Designing a minibinder for an ArsR family regulator

One small serine sits in the middle of this binding site, offering its hydroxyl from a helix between a methionine and a leucine. It belongs to our target, an ArsR family transcriptional regulator from Halodesulfovibrio. Every structure here, and every verdict on binding, is computed rather than measured.

Target sequence: MTTHKLPLKMSIAQIFTDQAPRTKHHVFVELKSSYGTEKQFTRDTIENHLMSLKAVGILKAEEARLTARNELVQAYVITSFGLSKLASKLN

Starting minibinder, 90 residues: MKVKLTKKIRKELGLPPDPVGPPEFERKLQETFDNEEELKEELIEAIKSLKDPKKIKLAKEVYKDFESFVKDDENEIESLVQAIFFVENL

In silico complex, binder last:
């Protein structure tokens, strides 16, 4: 099936619409099959997108989580504003 | 539209949660937040004060995301204040 691909930032925002909390590592794993060959597909770029979406109110921060390697990472979840805004923008 | 200086917004700006200052000061503070153009200028000034190229890139992404997602929305002023606070604390 041939479909055009959303910009990475929009795909990141879209996966949060199920209202599940995610860290940058969850996002990386979920999108790797679709974006993994793209030069900008790095955890650093993903984290910048998450921070920007949080800064404008699409996402909000949740309690930080420890990875299996004892790294403390920020978890994010979509806001009510973000749900409403993404529904109109993706349609 | 008038911006309400809620306890949340006042806390983000480092102000007391309740208006305890002189009435003239509180009126002028509210007048600043009634003007979307002044808030946009404040965000631009916050970005201009950054020195680190990586922080500048992120702050410009924030500005771009504000315009893309928040444009003319009823939450525009609250999002703009949040964005200003974020950039000022990079």
């Amino acid at each position: 099936m041939t479909t055009h691909k959303l910009p990475l930032k929009m795909s990141i925002a879209q996966i949060f619409t199920d209202q599940a909390p995610r860290t940058k590592h969850h996002v990386f794993v979920e999108l790797k099959s679709s974006y993994g060959t793209e030069k900008q597909f790095t955890r650093d770029t993903i984290e910048n997108h998450l921070m920007s979406l949080k800064a404008v109110g699409i996402l909000k921060a949740e309690e930080a989580r420890l990875t299996a390697r004892n790294e403390l990472v920020q978890a994010y979840v979509i806001t009510s504003f973000g749900l409403s805004k993404l529904a109109s923008k993706l349609n | 539209m008038k911006v309400k200086l809620t306890k949340k917004i006042r806390k983000e700006l480092g102000l007391p949660p309740d208006p305890v200052g002189p009435p003239e000061f509180e009126r002028k503070l509210q007048e600043t937040f009634d003007n979307e153009e002044e808030l946009k200028e404040e965000l631009i000034e916050a970005i201009k004060s950054l020195k680190d190229p990586k922080k500048i890139k992120l702050a410009k992404e924030v500005y771009k995301d504000f315009e893309s997602f928040v444009k003319d929305d009823e939450n525009e002023i609250e999002s703009l204040v949040q964005a200003i606070f974020f950039v000022e604390n990079l």

That serine is Ser52, and the binder's fourth helix meets it with Glu61, Val62 and Asp65. On either side, binder Leu58 and Phe69 rest against the target, while Phe86 reaches over from the fifth helix. We build each variant on the running best, beginning with this design.

Problem: In the binder's fifth helix, Gln82 grazes target Lys54 and Ala55, and Ala83 just reaches that same alanine. Does Q82M+A83D improve complementarity at the interface?

Solution: No, predicted binding worsens greatly, and no reliable bound arrangement emerges. A carboxylate beside nonpolar target Ala55 may be costly, but we cannot separate the swaps.

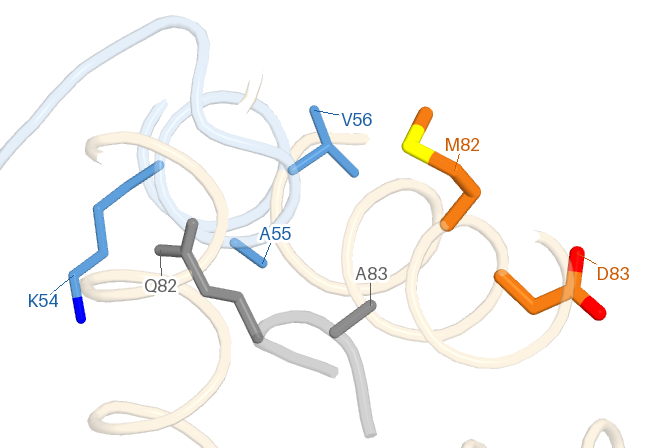
Q82M+A83D near target Lys54, Ala55 and Val56, with old side chains gray, new ones orange and target residues blue. Each close-up shows one of several predicted models, with close polar atoms joined by dashes; the description keeps to bonds found in a majority of the models.

Problem: Binder Pro22 lies in a loop and has no lasting contact with the target. Does P22D make the association less stable?

Solution: No, the modelled association becomes far more stable, and this variant is now the running best. Asp22 makes no lasting contact either, but binder Met1 and Val3 gain backbone hydrogen bonds to target Leu66 and Ala64, and Val3 also meets target Leu72. Perhaps removing the rigid proline lets the binder's opening strand pair with the target's strand.

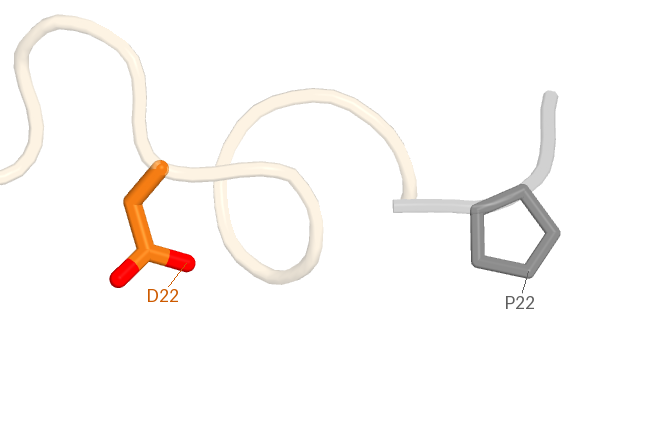
P22D, with no target residue near enough to draw.

Problem: Binder Pro17, in a loop, makes a backbone hydrogen bond to target Lys54, and binder Leu58 leans on target Asn48 and Met51. Is P17F+L58E tolerated without loss of affinity?

Solution: No, much predicted affinity is lost, and the binder cannot be placed with confidence. Pressing a charge against target Met51 is a plausible cause, though the loop swap may contribute.

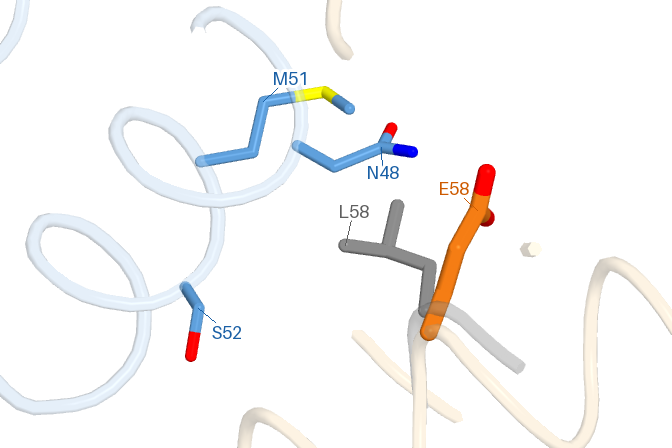
L58E beside target Asn48, Met51 and Ser52.

Problem: Now consider binder Leu58 alone, still against target Asn48 and Met51. Does the L58Q variant show enhanced affinity over the running best?

Solution: No, computed affinity is sharply diminished, with no convincing complex. Glutamine is uncharged, so the likely trouble is the loss of leucine's hydrophobic fit.

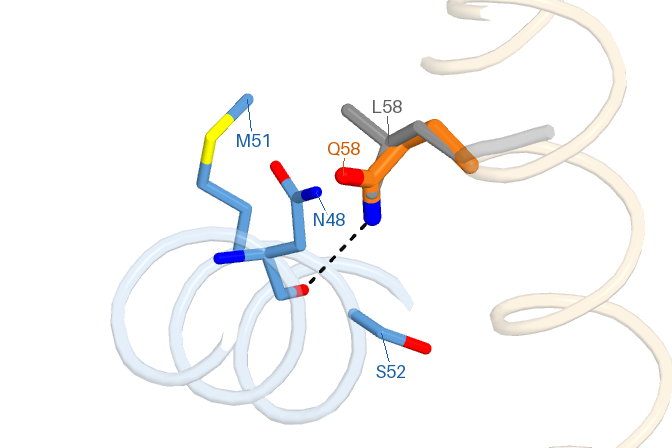
L58Q beside target Asn48, Met51 and Ser52.

Problem: Ser68, in the binder's fourth helix, has a backbone hydrogen bond to target Lys89. Where does the S68I variant stand relative to the running best?

Solution: Far behind in predicted binding, with no dependable placement. A backbone bond need not depend on the side chain, so the contacts do not explain this result.

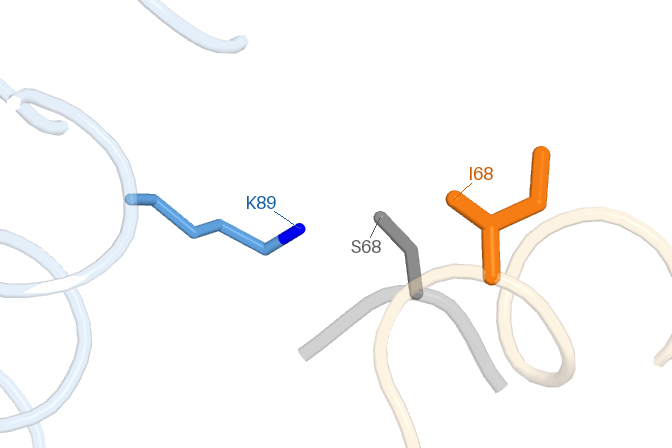
S68I near target Lys89.

Problem: Binder Val62 touches target Ser52 and Ala55, with a backbone hydrogen bond to the serine. Binder Gln82 now bonds to the backbone of target Lys54 and rests on Ala55. Does V62T+Q82S improve complementarity?

Solution: No, modelled binding is much worse, and the geometry becomes uncertain. Threonine may bring a hydroxyl where a methyl fits better, or serine may be too short to reach the target backbone.

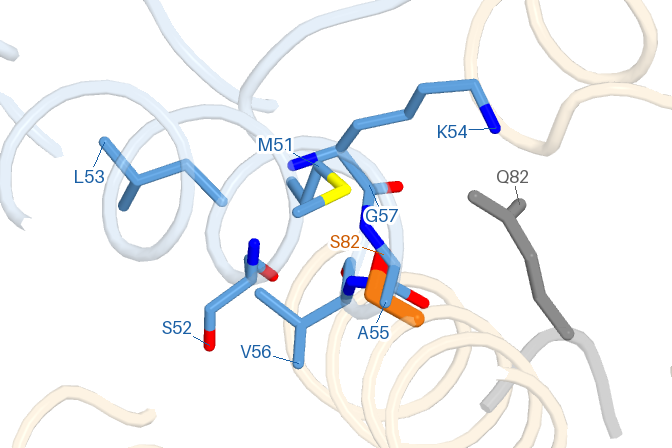
Q82S near the target stretch from Met51 to Gly57.

Problem: Binder loop residue Leu15 touches target Leu72, and binder Phe69 nestles among target Met10, Leu53, Ile58 and Lys89. In another binder loop, Asp73 lies against target Phe81 and forms a salt bridge with Lys85. Does L15V+F69M+D73Y make the association less stable?

Solution: Yes, it is predicted to be far less stable. The binder shifts, none of the new residues keeps a lasting contact, and binder Arg10, Pro16 and Pro17 lose contacts too. Losing the aromatic ring or the salt bridge could start this slide, but no swap is isolated.

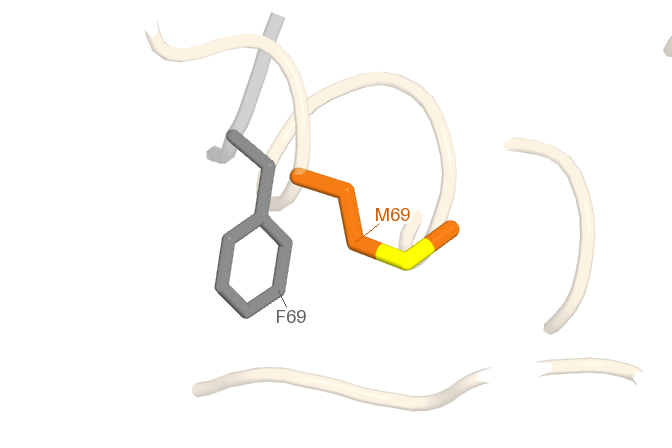
F69M, with no target residue near enough to draw.

Problem: Binder loop residues Thr32 and Phe33 have no persistent contact with the target. Is T32S+F33P tolerated without loss of affinity?

Solution: Yes, and expected affinity even improves, so both swaps carry forward. Neither new residue engages the target. Elsewhere, binder Met1 and Leu5 settle onto target Leu66 and Ala64, while binder Leu15 and Glu61 stop packing against target Leu72 and His49. The benefit seems indirect, perhaps through the loop's shape.

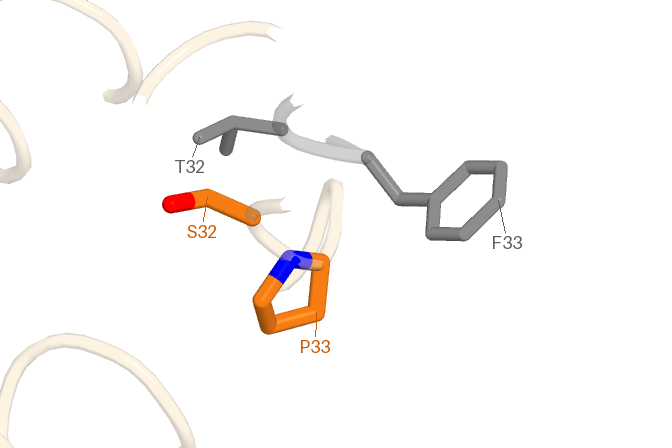
T32S+F33P, with no target residue in drawing range.

Problem: Binder Leu15 now touches target Gln74. Tyr63, in the binder's fourth helix, has no lasting target contact, and Ser79, in the fifth, hydrogen-bonds to the backbone of target Val56. Does L15Q+Y63L+S79T show enhanced affinity over the running best?

Solution: Yes, predicted affinity is enhanced, and we keep all three. Gln15 hydrogen-bonds to target Lys54 and Tyr76 while lying against Met51 and Gln74. Binder Thr79 trades the hydrogen bond for packing against target Val56, and binder Leu63 stays out of contact. Binder Val3 and Leu5 also gain packing. The amide appears well suited to its partly polar surroundings, but the credit belongs to the set.

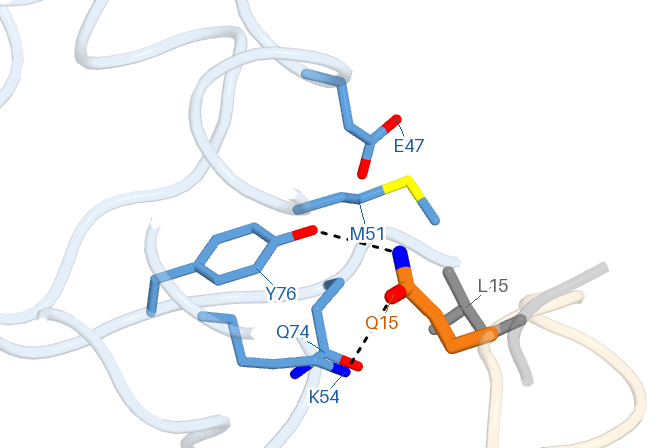
L15Q among target Glu47, Met51, Lys54, Gln74 and Tyr76.

Problem: Leu13, in the binder's first helix, covers target Leu72, Val73 and Gln74. Can you tell me where L13T stands relative to the running best?

Solution: Behind it in computed binding. Thr13 reaches only target Leu72, probably because it is too short to span the patch.

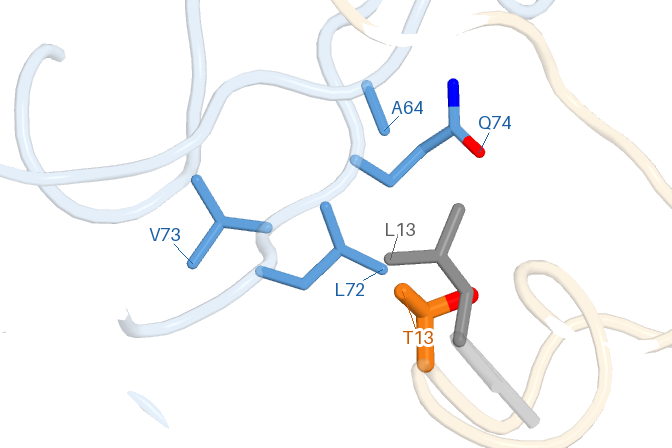
L13T near target Ala64, Leu72, Val73 and Gln74.

Problem: Binder loop residue Pro16 brushes target Met51 and Lys54, while binder Asp73 touches target Phe81 and pairs with the charge of Lys85. Does P16N+D73L improve complementarity?

Solution: No, predicted binding worsens greatly. Leu73 keeps target Phe81 but loses Lys85, and Asn16 only brushes target Lys54. Binder Phe69 picks up target Lys85, while binder Gln15 leaves target Met51. The missing salt bridge is a likely cost, though removing the proline may also matter.

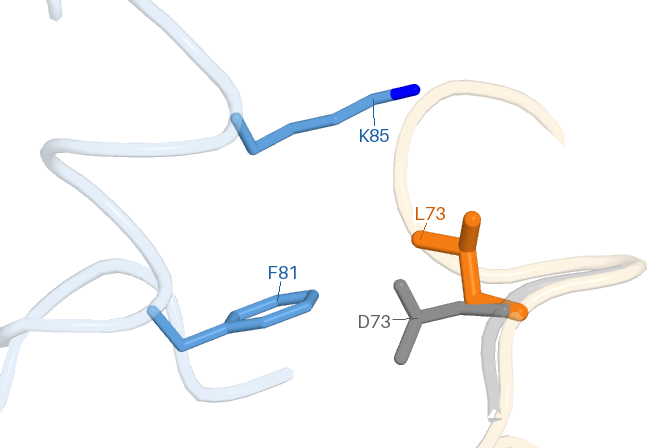
D73L beside target Phe81 and Lys85.

Problem: Ile9, in the binder's first helix, touches target Leu72. Binder Asp65 forms a salt bridge with target Lys9, hydrogen-bonds to Ser52 and touches Val56. Binder Phe69 occupies the patch around target Leu53 and Ile58. Does I9V+D65E+F69E make the association less stable?

Solution: Yes, the computed association is far less stable, with no trustworthy arrangement. I suspect the charge placed in a hydrophobic patch, but the other swaps could share the blame.

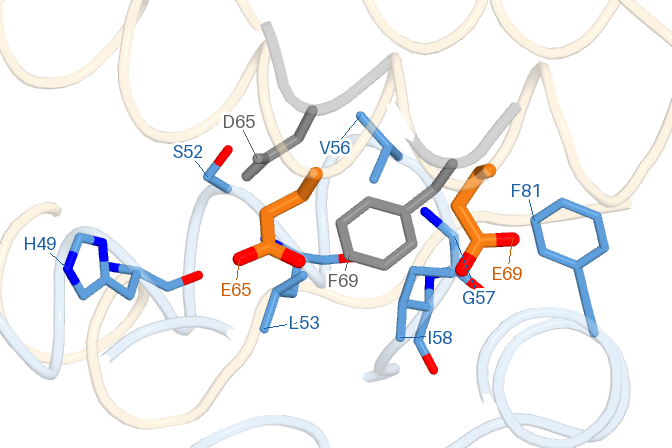
D65E+F69E near target His49, Ser52, Leu53, Val56, Ile58 and Phe81.

Problem: Binder Leu58 now touches target Asn48, Met51 and Ser52, and binder Phe69 meets target Met10, Leu53, Ile58 and Lys89. Is L58D+F69D tolerated without loss of affinity?

Solution: No, predicted affinity falls steeply, and no clear binding mode remains. Two short carboxylates probably pay heavily for shedding water and restore little of the hydrophobic packing.

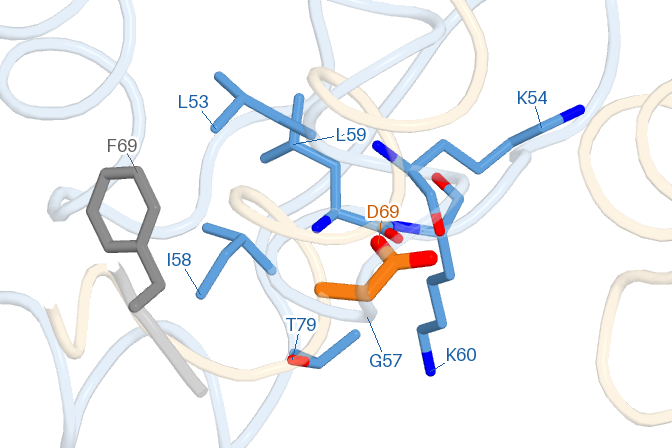
F69D near target Leu53, Lys54, Gly57 and Ile58.

Problem: Met1, in the binder's opening strand, meets target Leu66 through packing and a backbone hydrogen bond. Val70, in the binder's fourth helix, touches target Phe81. Does M1W+V70M show enhanced affinity over the running best?

Solution: No, modelled affinity is greatly diminished. Trp1 keeps the backbone bond but loses the packing, and Met70 still touches target Phe81. Binder Leu5 exchanges target Ala64 for Gln74, and binder Phe69 gains a backbone bond to target Lys85. The bulky indole may fit poorly, but these modest changes hardly explain so large a drop.

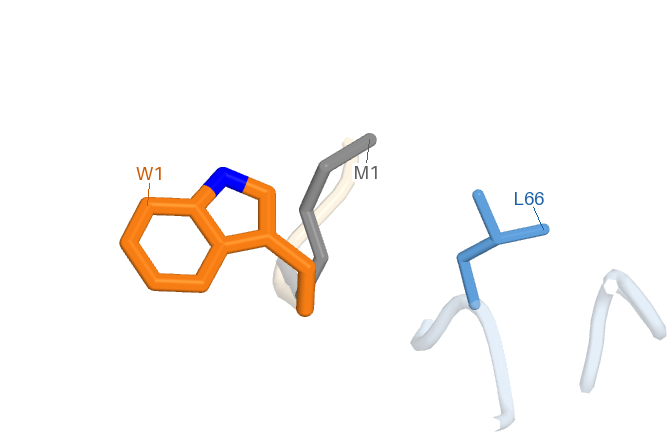
M1W beside target Leu66.

Problem: Binder Lys2, in the opening strand, lies against target Glu63 and the like-charged Arg65. Binder Asp65 holds target Lys9, Ser52 and Val56. Where does K2E+D65H stand relative to the running best?

Solution: Far behind in predicted binding, without a credible complex. Glutamate should relieve the repulsion, but histidine cannot replace aspartate's salt bridge to target Lys9. That loss may dominate, although neither swap is tested alone.

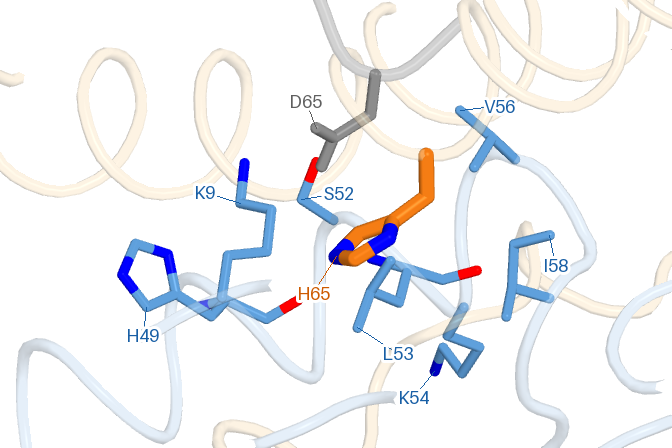
D65H near target Lys9, His49, Ser52 and Val56.

Problem: Binder Gln15 hydrogen-bonds to target Lys54 and Tyr76 and touches Met51 and Gln74. Binder Gln82 bonds to the backbone of target Lys54 and Ala55. Does Q15Y+Q82N improve complementarity?

Solution: No, computed binding is about unchanged, and the running best stays. Tyr15 touches target Glu47 and Gln74, bonding to the former and to the latter's backbone. Asn82 keeps only the bond to target Ala55. Binder Arg10 and Pro16 gain contacts while Val3 and Leu5 lose some, so gains and losses may cancel.

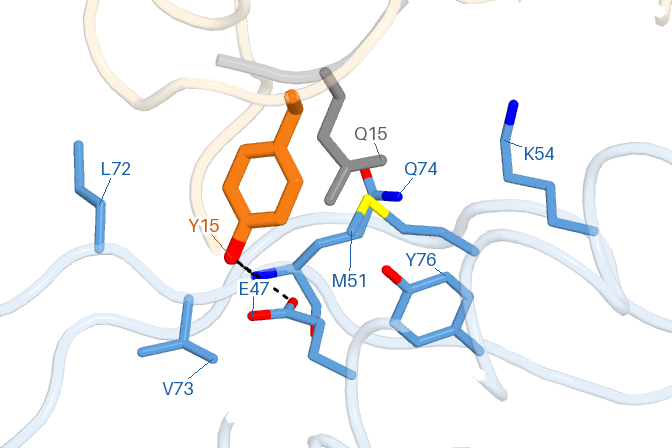
Q15Y among target Glu47, Met51, Lys54, Gln74 and Tyr76.

Problem: Binder Leu13 spans target Leu72 to Gln74, and binder Asp73 sits against target Phe81 with a salt bridge to Lys85. Does L13F+D73Y make the association less stable?

Solution: Yes, expected stability drops sharply, and the binder's position is unresolved. Either ring could crowd the interface, and tyrosine gives up the negative charge.

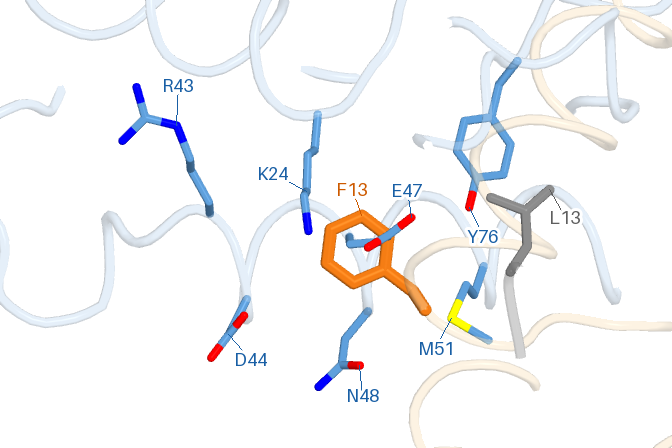
L13F with target Arg43, Glu47, Asn48, Met51 and Tyr76.

Problem: Phe86, in the binder's fifth helix, lies across target Met51 and Ala55. Is F86L tolerated without loss of affinity?

Solution: No, predicted affinity falls. Leu86 retains only target Ala55. Binder Gln15 also loses target Met51, and binder Gln82 loses its bond to target Lys54. The broad ring probably covers this surface in a way leucine cannot.

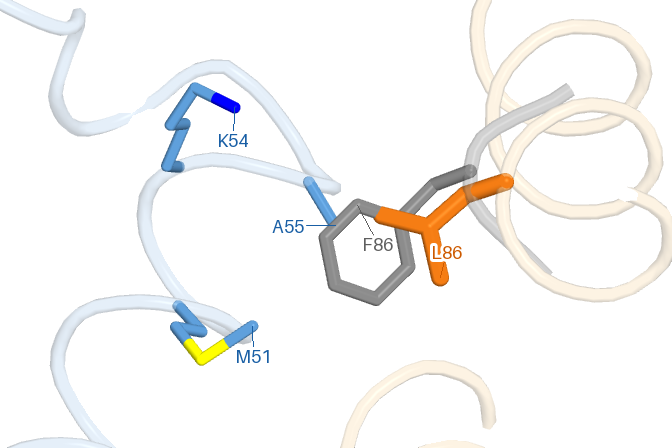
F86L beside target Met51, Lys54 and Ala55.

The best design overall carries L15Q+P22D+T32S+F33P+Y63L+S79T. It is predicted to bind far better than the start, and its interface is modelled with confidence.

Final sequence: MKVKLTKKIRKELGQPPDPVGDPEFERKLQESPDNEEELKEELIEAIKSLKDPKKIKLAKEVLKDFESFVKDDENEIETLVQAIFFVENL

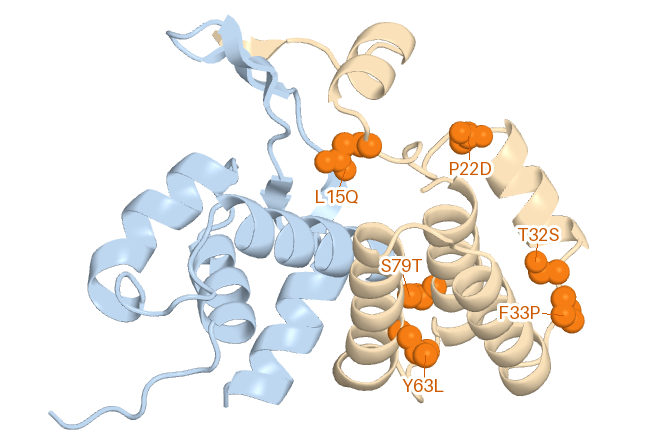
The final complex, with the target pale blue, the binder pale orange and side chains that differ from the start as orange spheres.

So what does this target want? The predictions favor hydrophobic cover on both sides of its Ser52: leucine at binder position 58 and phenylalanine at 86, both against target Met51, and phenylalanine at 69 among target Met10, Leu53 and Ile58. They also favor aspartates at binder positions 65 and 73, facing target Lys9 and Lys85. The evidence for 65, 69 and 73 comes only from combined swaps.

Along the target's strands, the predictions favor backbone pairing with the binder's first residues, supported by nonpolar side chains at 1, 3, 5 and 9 and by leucine at 13. Binder positions 15 and 82 appear to suit hydrogen-bonding side chains, with some latitude, and loops outside the interface can help indirectly. The models argue against putting polar or charged groups on the hydrophobic patches, shrinking the side chains that span them, and removing the acids that face the target's lysines.